Scientist: The target is a GLPGLI family protein from Winogradskyella.

Target sequence: MNEPYYLISNEYEGITYRMHELVFKNDSIVNEIFKYSCGSKTSEYKYKVENDSLTIFNFRENQNKSYEIKNNELWNSDLKQIYMTNEKLENKESFIVAVEGDIWNGNSIDSKRKRKKEFKKFLKKRIKNKKQMEQNFLKGYDSFIKYGSYKGTIEYLNK

Starting minibinder: SEIEREREKKKQQLINRAIALQEEFADDFTKEDKEEVERLMRGMTLEQVKDFLADHDPADMSPEELIAAARAV

Folding the sequences together gives this model.
Amino acid sequence: MNEPYYLISNEYEGITYRMHELVFKNDSIVNEIFKYSCGSKTSEYKYKVENDSLTIFNFRENQNKSYEIKNNELWNSDLKQIYMTNEKLENKESFIVAVEGDIWNGNSIDSKRKRKKEFKKFLKKRIKNKKQMEQNFLKGYDSFIKYGSYKGTIEYLNK
Amino acid sequence: SEIEREREKKKQQLINRAIALQEEFADDFTKEDKEEVERLMRGMTLEQVKDFLADHDPADMSPEELIAAARAV
Repeated sequence: MNEPYYLISNEYEGITYRMHELVFKNDSIVNEIFKYSCGSKTSEYKYKVENDSLTIFNFRENQNKSYEIKNNELWNSDLKQIYMTNEKLENKESFIVAVEGDIWNGNSIDSKRKRKKEFKKFLKKRIKNKKQMEQNFLKGYDSFIKYGSYKGTIEYLNK
Repeated sequence: SEIEREREKKKQQLINRAIALQEEFADDFTKEDKEEVERLMRGMTLEQVKDFLADHDPADMSPEELIAAARAV
């Protein structure tokens, strides 16, 4: 399987999601590729698939890590990690603004100035008293699980 | 203490929100700008961060404006 798998995780603050790849070279070897502005680093690991479970041996932190294989995705809820191909990620990278389940994103708005204006309009229409709202920031895995996008979510909930 | 940990957690959440707003809405928010914003705001108390964000909306500010305002706290 030659196509890369990309990580959705909470642990990589400040690192763009697509800088982290798994490439399965054959039925026993997987490469992890970290891409930096000035180059890349590749690490090679052994892996095994058994009963819809994929185990990477001596992975990060020199520990075996196991993932459930679901719909050609690799899931570990205990580690808050998902690996997906690029095709599956293409419509999951919007920054989300949520007010009690009403969702907005500015993905179709290229101008930062116009995007900012529409964001404020969305909030003004839905929030009358900001002090009555709990504000949460979700990123990576948590943002993906709750709102379907890994880039990040600002959510506003009634107290 | 648990209270101090909870306060630091809340402070970090507010800092992360400010950074996310800059990443989404500000032109030219660099890695260096992000690191400087984190450094300056982590040096504030929780109350100072709350007051700072009440007076300064990161969605409306350039990175330079946000950093200059944070340095003045």

Every structure and binding effect we discuss is predicted, not measured.

In the first round, the binder's Arg17, on helix 1, hydrogen-bonds to the target's Gln135 and rests against its Ile154. If I introduce Arg17Gln, does predicted binding go down?

Colleague: No, it holds about steady, so the starting design remains the parent. Glutamine keeps those contacts and also meets the target's Phe137, suggesting that a positive charge is unnecessary here.

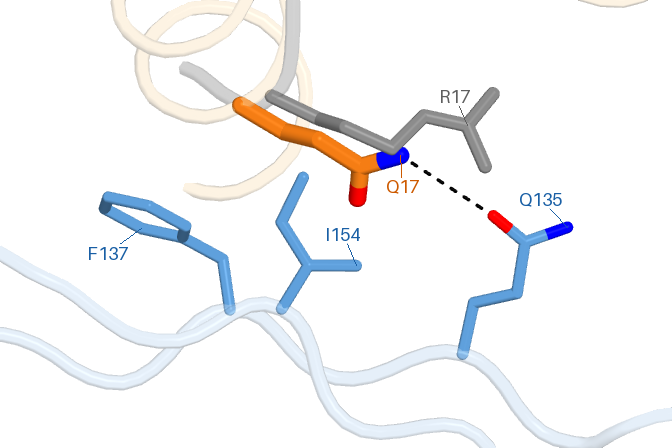
Arg17Gln beside the target's Gln135, Phe137 and Ile154, with the old side chain gray, the new one orange and target residues blue. Here and below, any dashes link polar atoms that lie close in one sampled model; only those that persist from model to model count as bonds in the text.

Scientist: The binder's Glu24, on helix 1, forms salt bridges with the target's Arg115 and Lys151 and lies against its Phe95. Asp27, in the following loop, touches the target's Lys112. Will the target be bound less tightly after Glu24Arg and Asp27Asn?

Colleague: Yes, far less tightly in the prediction, with no reliable placement of the binder. Reversing one negative charge and removing another probably suits this positive patch poorly, though either swap could be responsible.

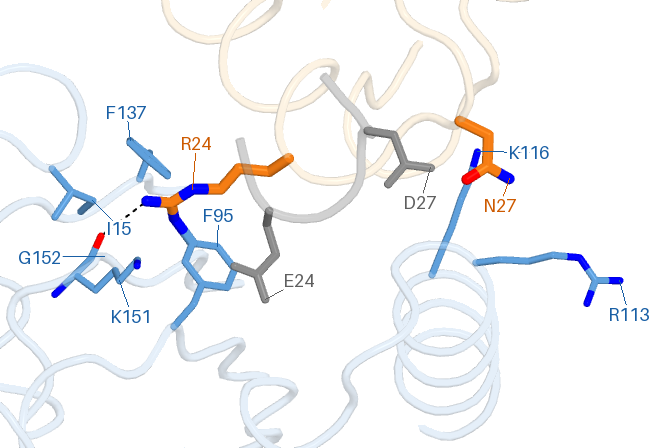
Glu24Arg and Asp27Asn, with target residues including Phe95, Lys116 and Lys151.

Scientist: Phe25, on the binder's first helix, nestles among the target's Trp104, Arg115, Lys116 and Phe119. Is Phe25His likely to strengthen binding?

Colleague: No, it is predicted to weaken it sharply, leaving the binding position uncertain. Aromatic rings and the carbon stems of arginine and lysine make a greasy site, which a smaller, more polar ring probably fills badly.

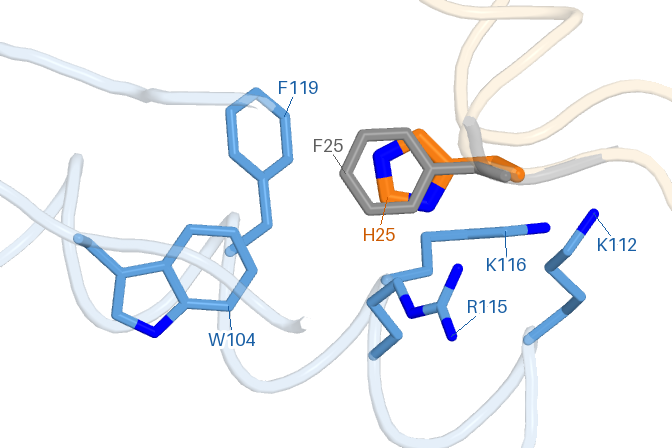
Phe25His laid onto the parent's pose, near the target's Trp104, Arg115, Lys116 and Phe119.

Scientist: Take the salt-bridging Glu24 and the nestled Phe25 together. Relative to the parent, would Glu24Tyr with Phe25Val be expected to raise or lower binding?

Colleague: Lower it, most likely, and no dependable complex emerges. Tyrosine lacks the negative charge and valine the ring's reach, so both could contribute.

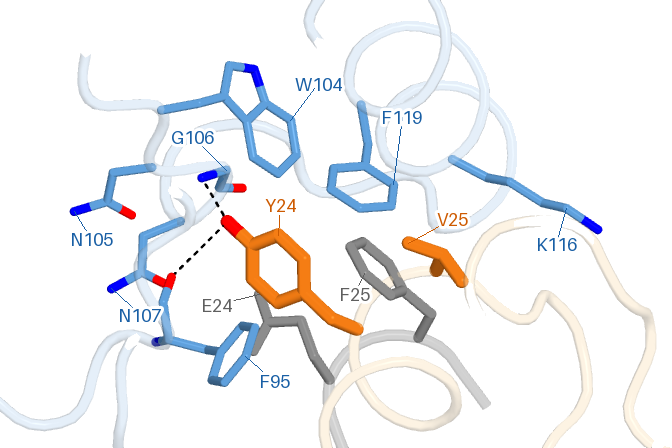
Glu24Tyr and Phe25Val, with target residues including Phe95, Trp104 and Phe119.

Scientist: The binder's Ala20, on helix 1, sits against the target's Phe137. If I introduce Ala20Ser, plus Phe25Gln at the site by the target's Trp104, does binding go down?

Colleague: Yes, predicted binding drops steeply, and the pose is unresolved. Both swaps put polar groups against hydrophobic surface, which plausibly costs water contacts without repaying them.

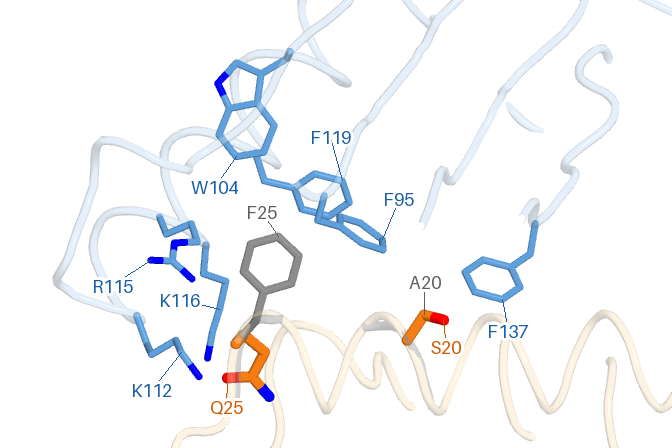
Ala20Ser and Phe25Gln laid onto the parent's pose, near the target's Trp104, Phe119 and Phe137.

Scientist: On the binder's helix 1, Lys10 has no lasting target contact and Leu21 only grazes the target's Phe119. Will the target be bound less tightly after Lys10Arg and Leu21His?

Colleague: Yes, less tightly as modelled, without a trustworthy pose. Histidine may be too polar beside that ring, but its effect can't be separated from the arginine's.

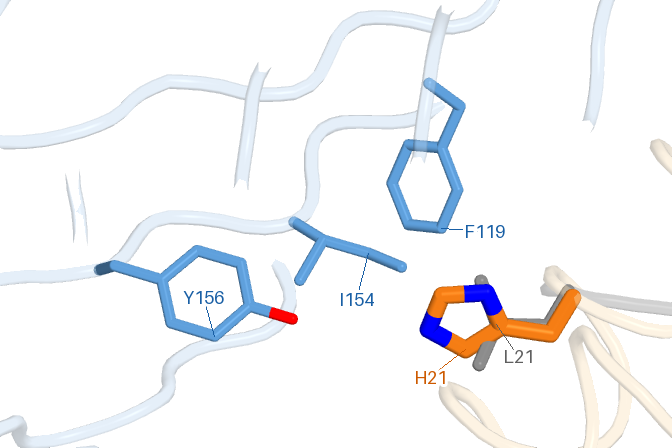
Leu21His with the target's Phe119, Ile154 and Tyr156.

Scientist: Asp60, in a binder loop, makes a salt bridge with the target's Lys120. Is Asp60Arg likely to strengthen binding?

Colleague: No, the prediction is much weaker binding, with no settled placement. Attraction to the lysine presumably turns into repulsion, and the extra bulk may hurt too.

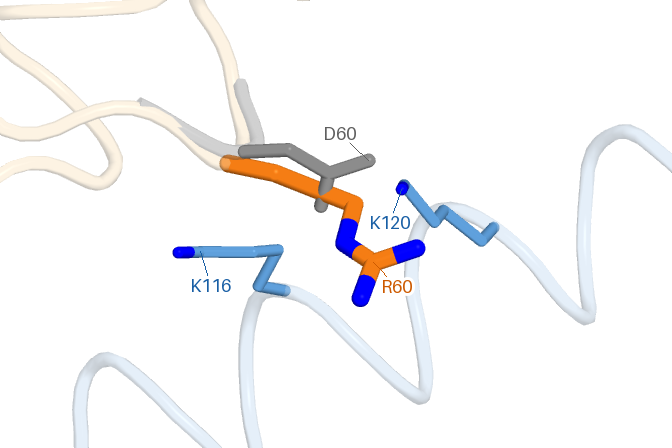
Asp60Arg laid onto the parent's pose, beside the target's Lys116 and Lys120.

Scientist: Leu21 still grazes the target's Phe119, and Asp60 pairs with its Lys120. Would Leu21Met with Asp60Glu be expected to raise or lower binding?

Colleague: Lower it, most likely, and the complex is uncertain. Hydrophobicity and charge are preserved, so side-chain length or shape may matter at one or both positions.

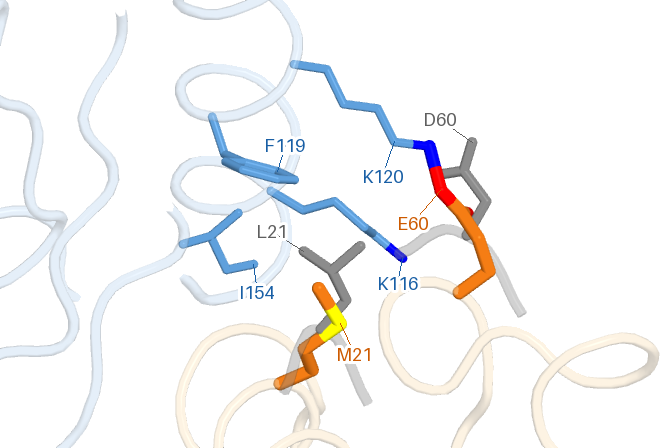
Leu21Met and Asp60Glu with the target's Lys116, Phe119, Lys120 and Ile154.

Scientist: The parent still has Arg17 against the target's Gln135 and Ile154, while Ala54, on helix 3, makes no steady contact. If I introduce Arg17Gln and Ala54Val, does binding go down?

Colleague: No, predicted binding goes up, and this becomes the parent. Gln17 keeps arginine's contacts and adds the target's Phe137, while Val54 reaches its Lys131. The binder's Lys10 now forms a salt bridge with the target's Glu134 and hydrogen bonds to its Asn136 and Gln135 backbone. Since Arg17Gln alone was neutral, the gain probably comes from valine's added packing or from the combination.

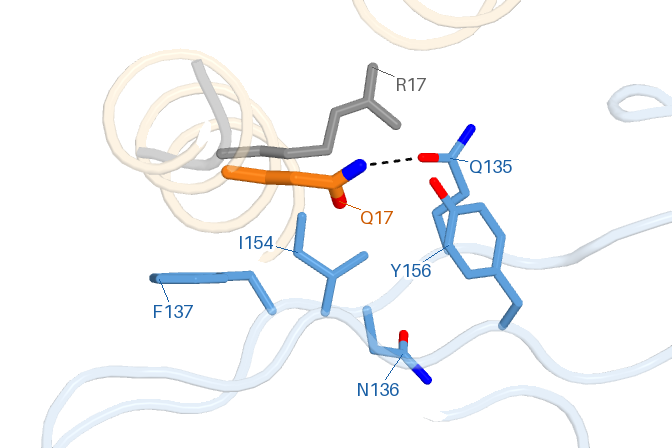
Arg17Gln with target residues including Gln135, Phe137 and Ile154.

Scientist: In this parent, Leu21 lies against the target's Phe95, Phe119 and Ile154, and Asp60 pairs with its Lys116 and Lys120. Will the target be bound less tightly after Leu21Gln and Asp60His?

Colleague: Yes, much less tightly by prediction, and no convincing pose remains. A polar amide in a hydrophobic cluster and a lost negative charge beside lysines are both plausible causes.

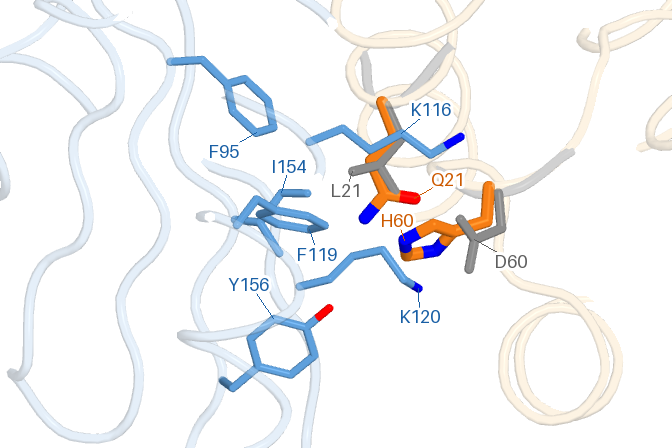
Leu21Gln and Asp60His laid onto the parent's pose, near the target's Phe119, Lys120 and Ile154.

Scientist: The binder's Asn16, on helix 1, touches the target's Phe137, and the loop residue Ala26 has a backbone hydrogen bond with the target's Lys112. Is Asn16Glu with Ala26Ser likely to strengthen binding?

Colleague: Yes, likely, and both swaps are carried forward. The old contacts persist, and Glu16 adds a salt bridge to the target's Lys139. That is a plausible source of the predicted gain, but neither swap is tested alone.

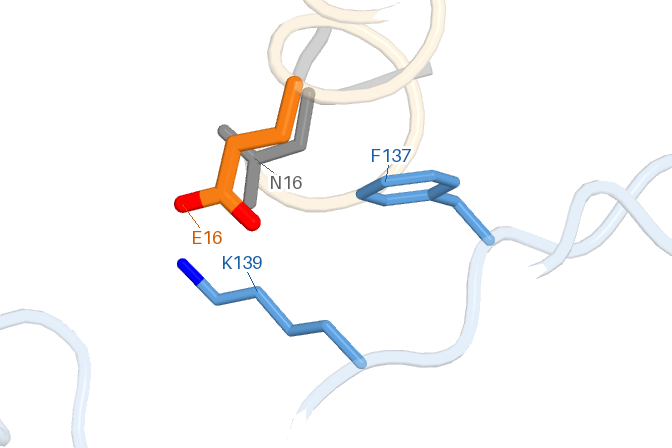
Asn16Glu with the target's Phe137 and Lys139.

Scientist: Ala20 rests on the target's Phe137, and Asp57, in a binder loop, brushes the target's Lys120. Would Ala20Tyr with Asp57Ala be expected to raise or lower binding?

Colleague: Lower it, most likely. Tyr20 spreads across the target's Phe95, Phe137, Lys151, Gly152 and Ile154, hydrogen-bonding to the glycine's backbone, while Ala57 skims the target's Lys130. Among other shifts, the binder's Phe25 loses the target's Trp104, Leu14 loses Gln135, and Leu53 loses its backbone bond with Lys130. The bulky ring may displace the binder, or the missing charge may matter.

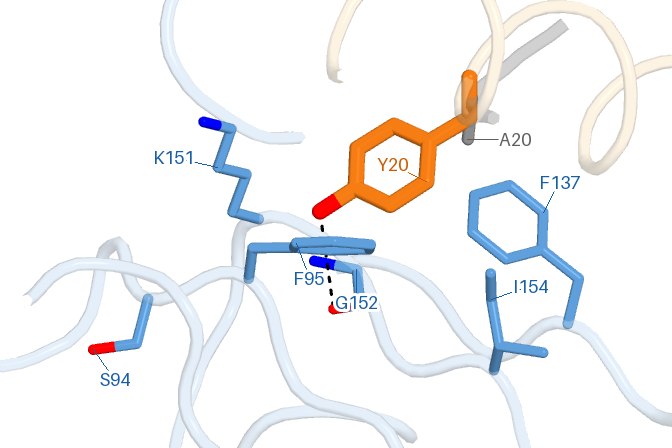
Ala20Tyr with target residues including Phe95, Phe137, Gly152 and Ile154.

Scientist: Pro58, in that same binder loop, has no steady target contact. If I introduce Pro58Ile, does binding go down?

Colleague: No, it goes up in the prediction, giving a new parent. Isoleucine makes no steady contact either, so contacts don't explain this. Perhaps removing proline's backbone constraint helps the loop position its neighbors.

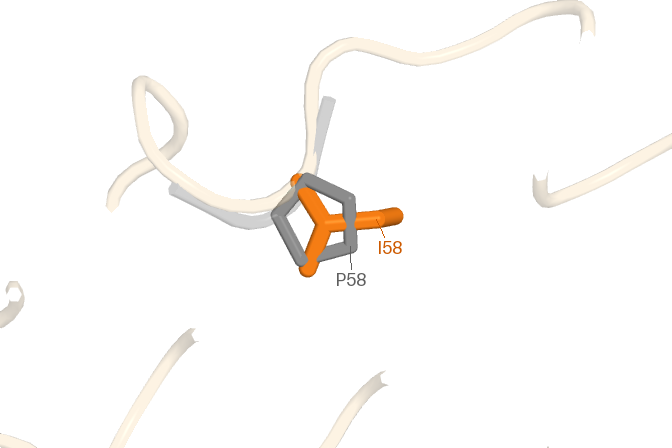
Pro58Ile, with no target residue close enough to draw.

Scientist: Gln13, on the binder's helix 1, just brushes the target's Phe137. Will the target be bound less tightly after Gln13Phe?

Colleague: Yes, less tightly as computed. The new ring hardly touches Phe137 either, and the binder's Lys10 and Leu14 lose their contacts with the target's Gln135. The added bulk may nudge the helix without gaining useful packing.

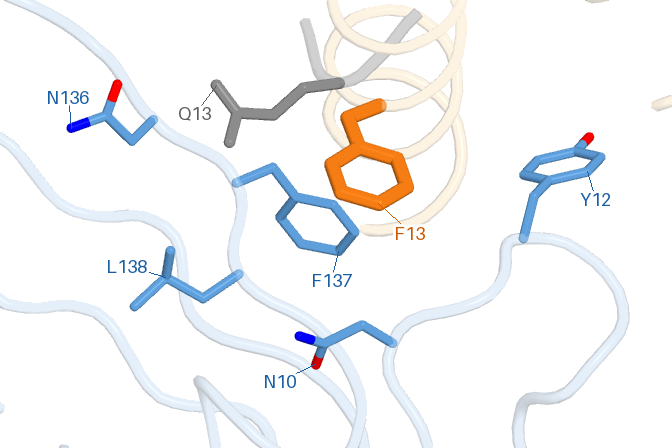
Gln13Phe with target residues including Tyr12, Asn136 and Phe137.

Scientist: The binder's Glu23, on helix 1, grazes the target's Lys112, and Leu53, on helix 3, has a backbone hydrogen bond with the target's Lys130. Is Glu23Asp with Leu53His likely to strengthen binding?

Colleague: No, probably neutral, so the parent stays. Both contacts survive, presumably because aspartate keeps the charge and a backbone bond depends little on the side chain.

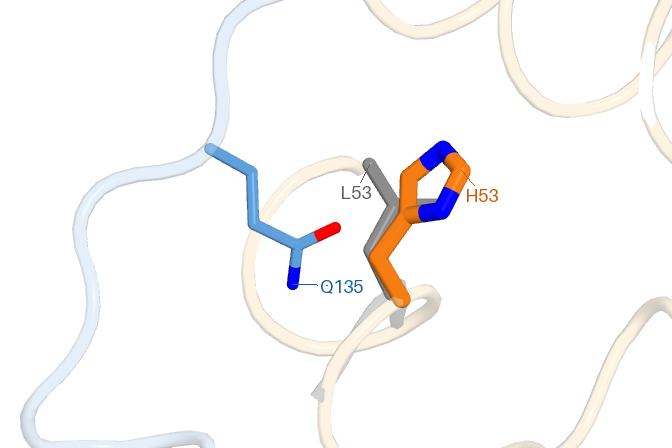
Leu53His with the target's Gln135.

Scientist: Glu16 touches the target's Phe137 and pairs with its Lys139, though it lies near the target's like-charged Glu13. Phe25 fills the site by the target's Trp104. Would Glu16Phe with Phe25Leu be expected to raise or lower binding?

Colleague: Lower it greatly, most likely. Phe16 meets the target's Tyr12 and Phe137 but gives up the salt bridge. Leu25 keeps the target's Arg115, Lys116 and Phe119 but misses Trp104, and the binder's Asp60 loses its bridge to Lys116. Small gains elsewhere apparently don't compensate. Leucine may be too short, though the swaps aren't separated.

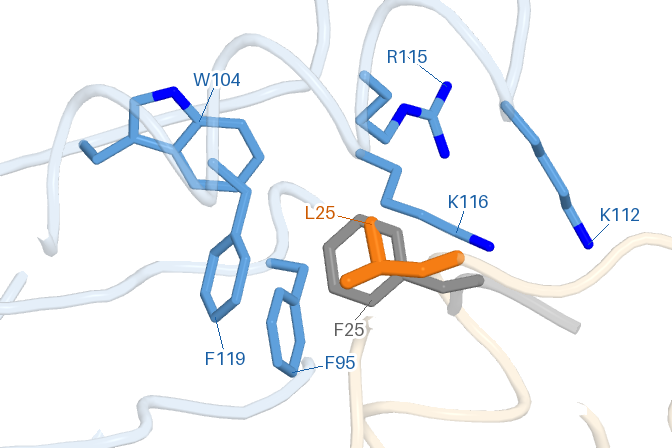
Phe25Leu with target residues including Trp104, Arg115, Lys116 and Phe119.

Scientist: Glu24 still pairs with the target's Arg115 and Lys151, beside Phe25 in its greasy site. If I introduce Glu24Ile and Phe25Ile, does binding go down?

Colleague: Yes, predicted binding falls a long way, and the binder can't be placed reliably. Hydrophobicity alone seems unable to replace the charge and the broad ring together.

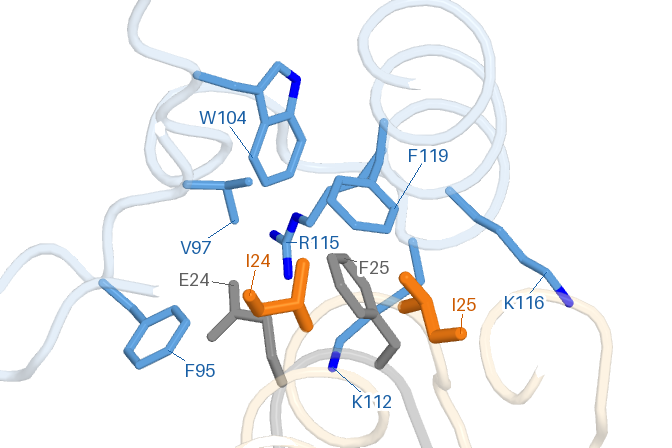
Glu24Ile and Phe25Ile with target residues including Phe95, Trp104 and Arg115.

Scientist: Gln17 hydrogen-bonds to the target's Gln135 and touches its Phe137 and Ile154, while Leu21 rests on its Phe119 and Ile154. Will the target be bound less tightly after Gln17Tyr and Leu21Met?

Colleague: Yes, far less tightly in the model. Tyr17 still touches Gln135 and Ile154, but hydrogen-bonds to the target's Tyr156 instead and leaves Phe137. Met21 keeps leucine's partners, and the binder's Val54 slips off the target's Lys130. Either swap could spoil the fit, and these modest shifts don't fully explain so large a drop.

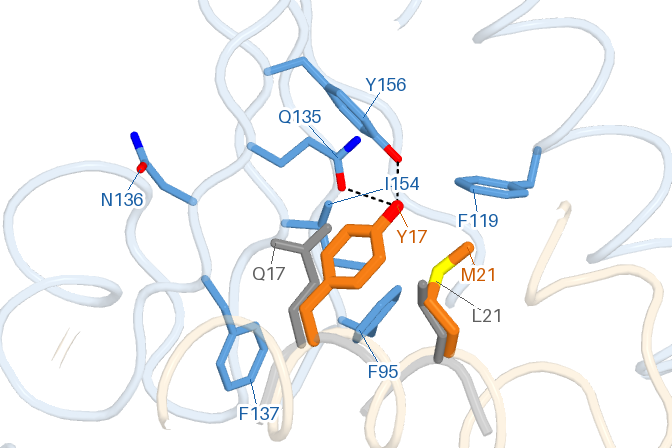
Gln17Tyr and Leu21Met with target residues including Phe119, Gln135, Ile154 and Tyr156.

Scientist: Leu14, on the binder's helix 1, leans on the target's Gln135. Is Leu14Ser likely to strengthen binding?

Colleague: No, probably neutral, and the parent is kept. Serine loses that contact, while the binder's Glu24 gains packing against the target's Arg115. Leucine's contact with a polar side chain seems to contribute little.

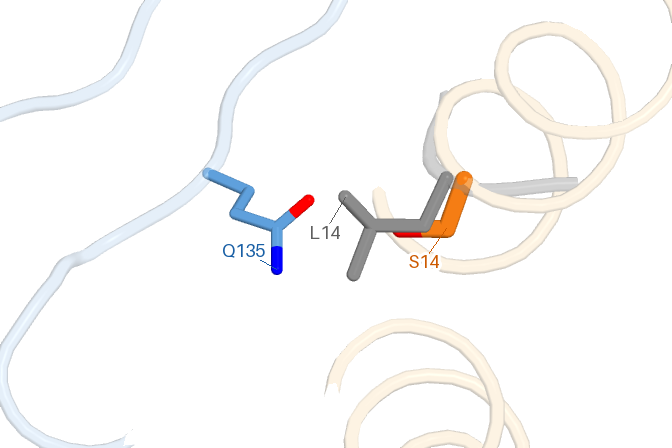
Leu14Ser with the target's Gln135.

Scientist: Which design comes out best overall?

Colleague: The one carrying Asn16Glu, Arg17Gln, Ala26Ser, Ala54Val and Pro58Ile. It is predicted to bind far better than the start, with a confidently modelled interface.

Its sequence: SEIEREREKKKQQLIEQAIALQEEFSDDFTKEDKEEVERLMRGMTLEQVKDFLVDHDIADMSPEELIAAARAV

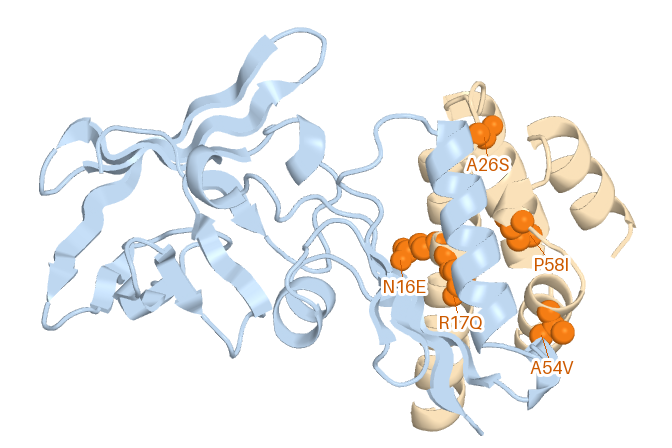
The whole final complex, with the target pale blue, the binder pale orange and side chains that differ from the start as orange spheres.

Scientist: So what does this target want from a binder?

Colleague: The predictions favor a closely fitted hydrophobic center with negative charges around it. On the binder's helix 1, they favor phenylalanine at 25 against the target's Trp104 and Phe119, leucine at 21 against its Phe119 and Ile154, and a small alanine at 20 against its Phe137. The binder's Glu24 answers the target's Arg115 and Lys151, Glu16 its Lys139, Asp57 its Lys120, and Asp60 its Lys116 and Lys120.

At the edges, they favor the binder's Lys10 and Gln17 bonding along the target's strand from Glu134 to Asn136, Val54 against the target's Lys130 and Lys131, and isoleucine over proline at binder position 58. Binder positions 14, 23 and 53 tolerate the changes tried.

They argue against positive charge at binder positions 24 or 60, smaller or polar residues at 25, polar ones at 21, and bulky rings at 13, 17 or 20. Of those warnings, only Phe25His, Asp60Arg and Gln13Phe stand on single swaps; the rest are inferred from pairs.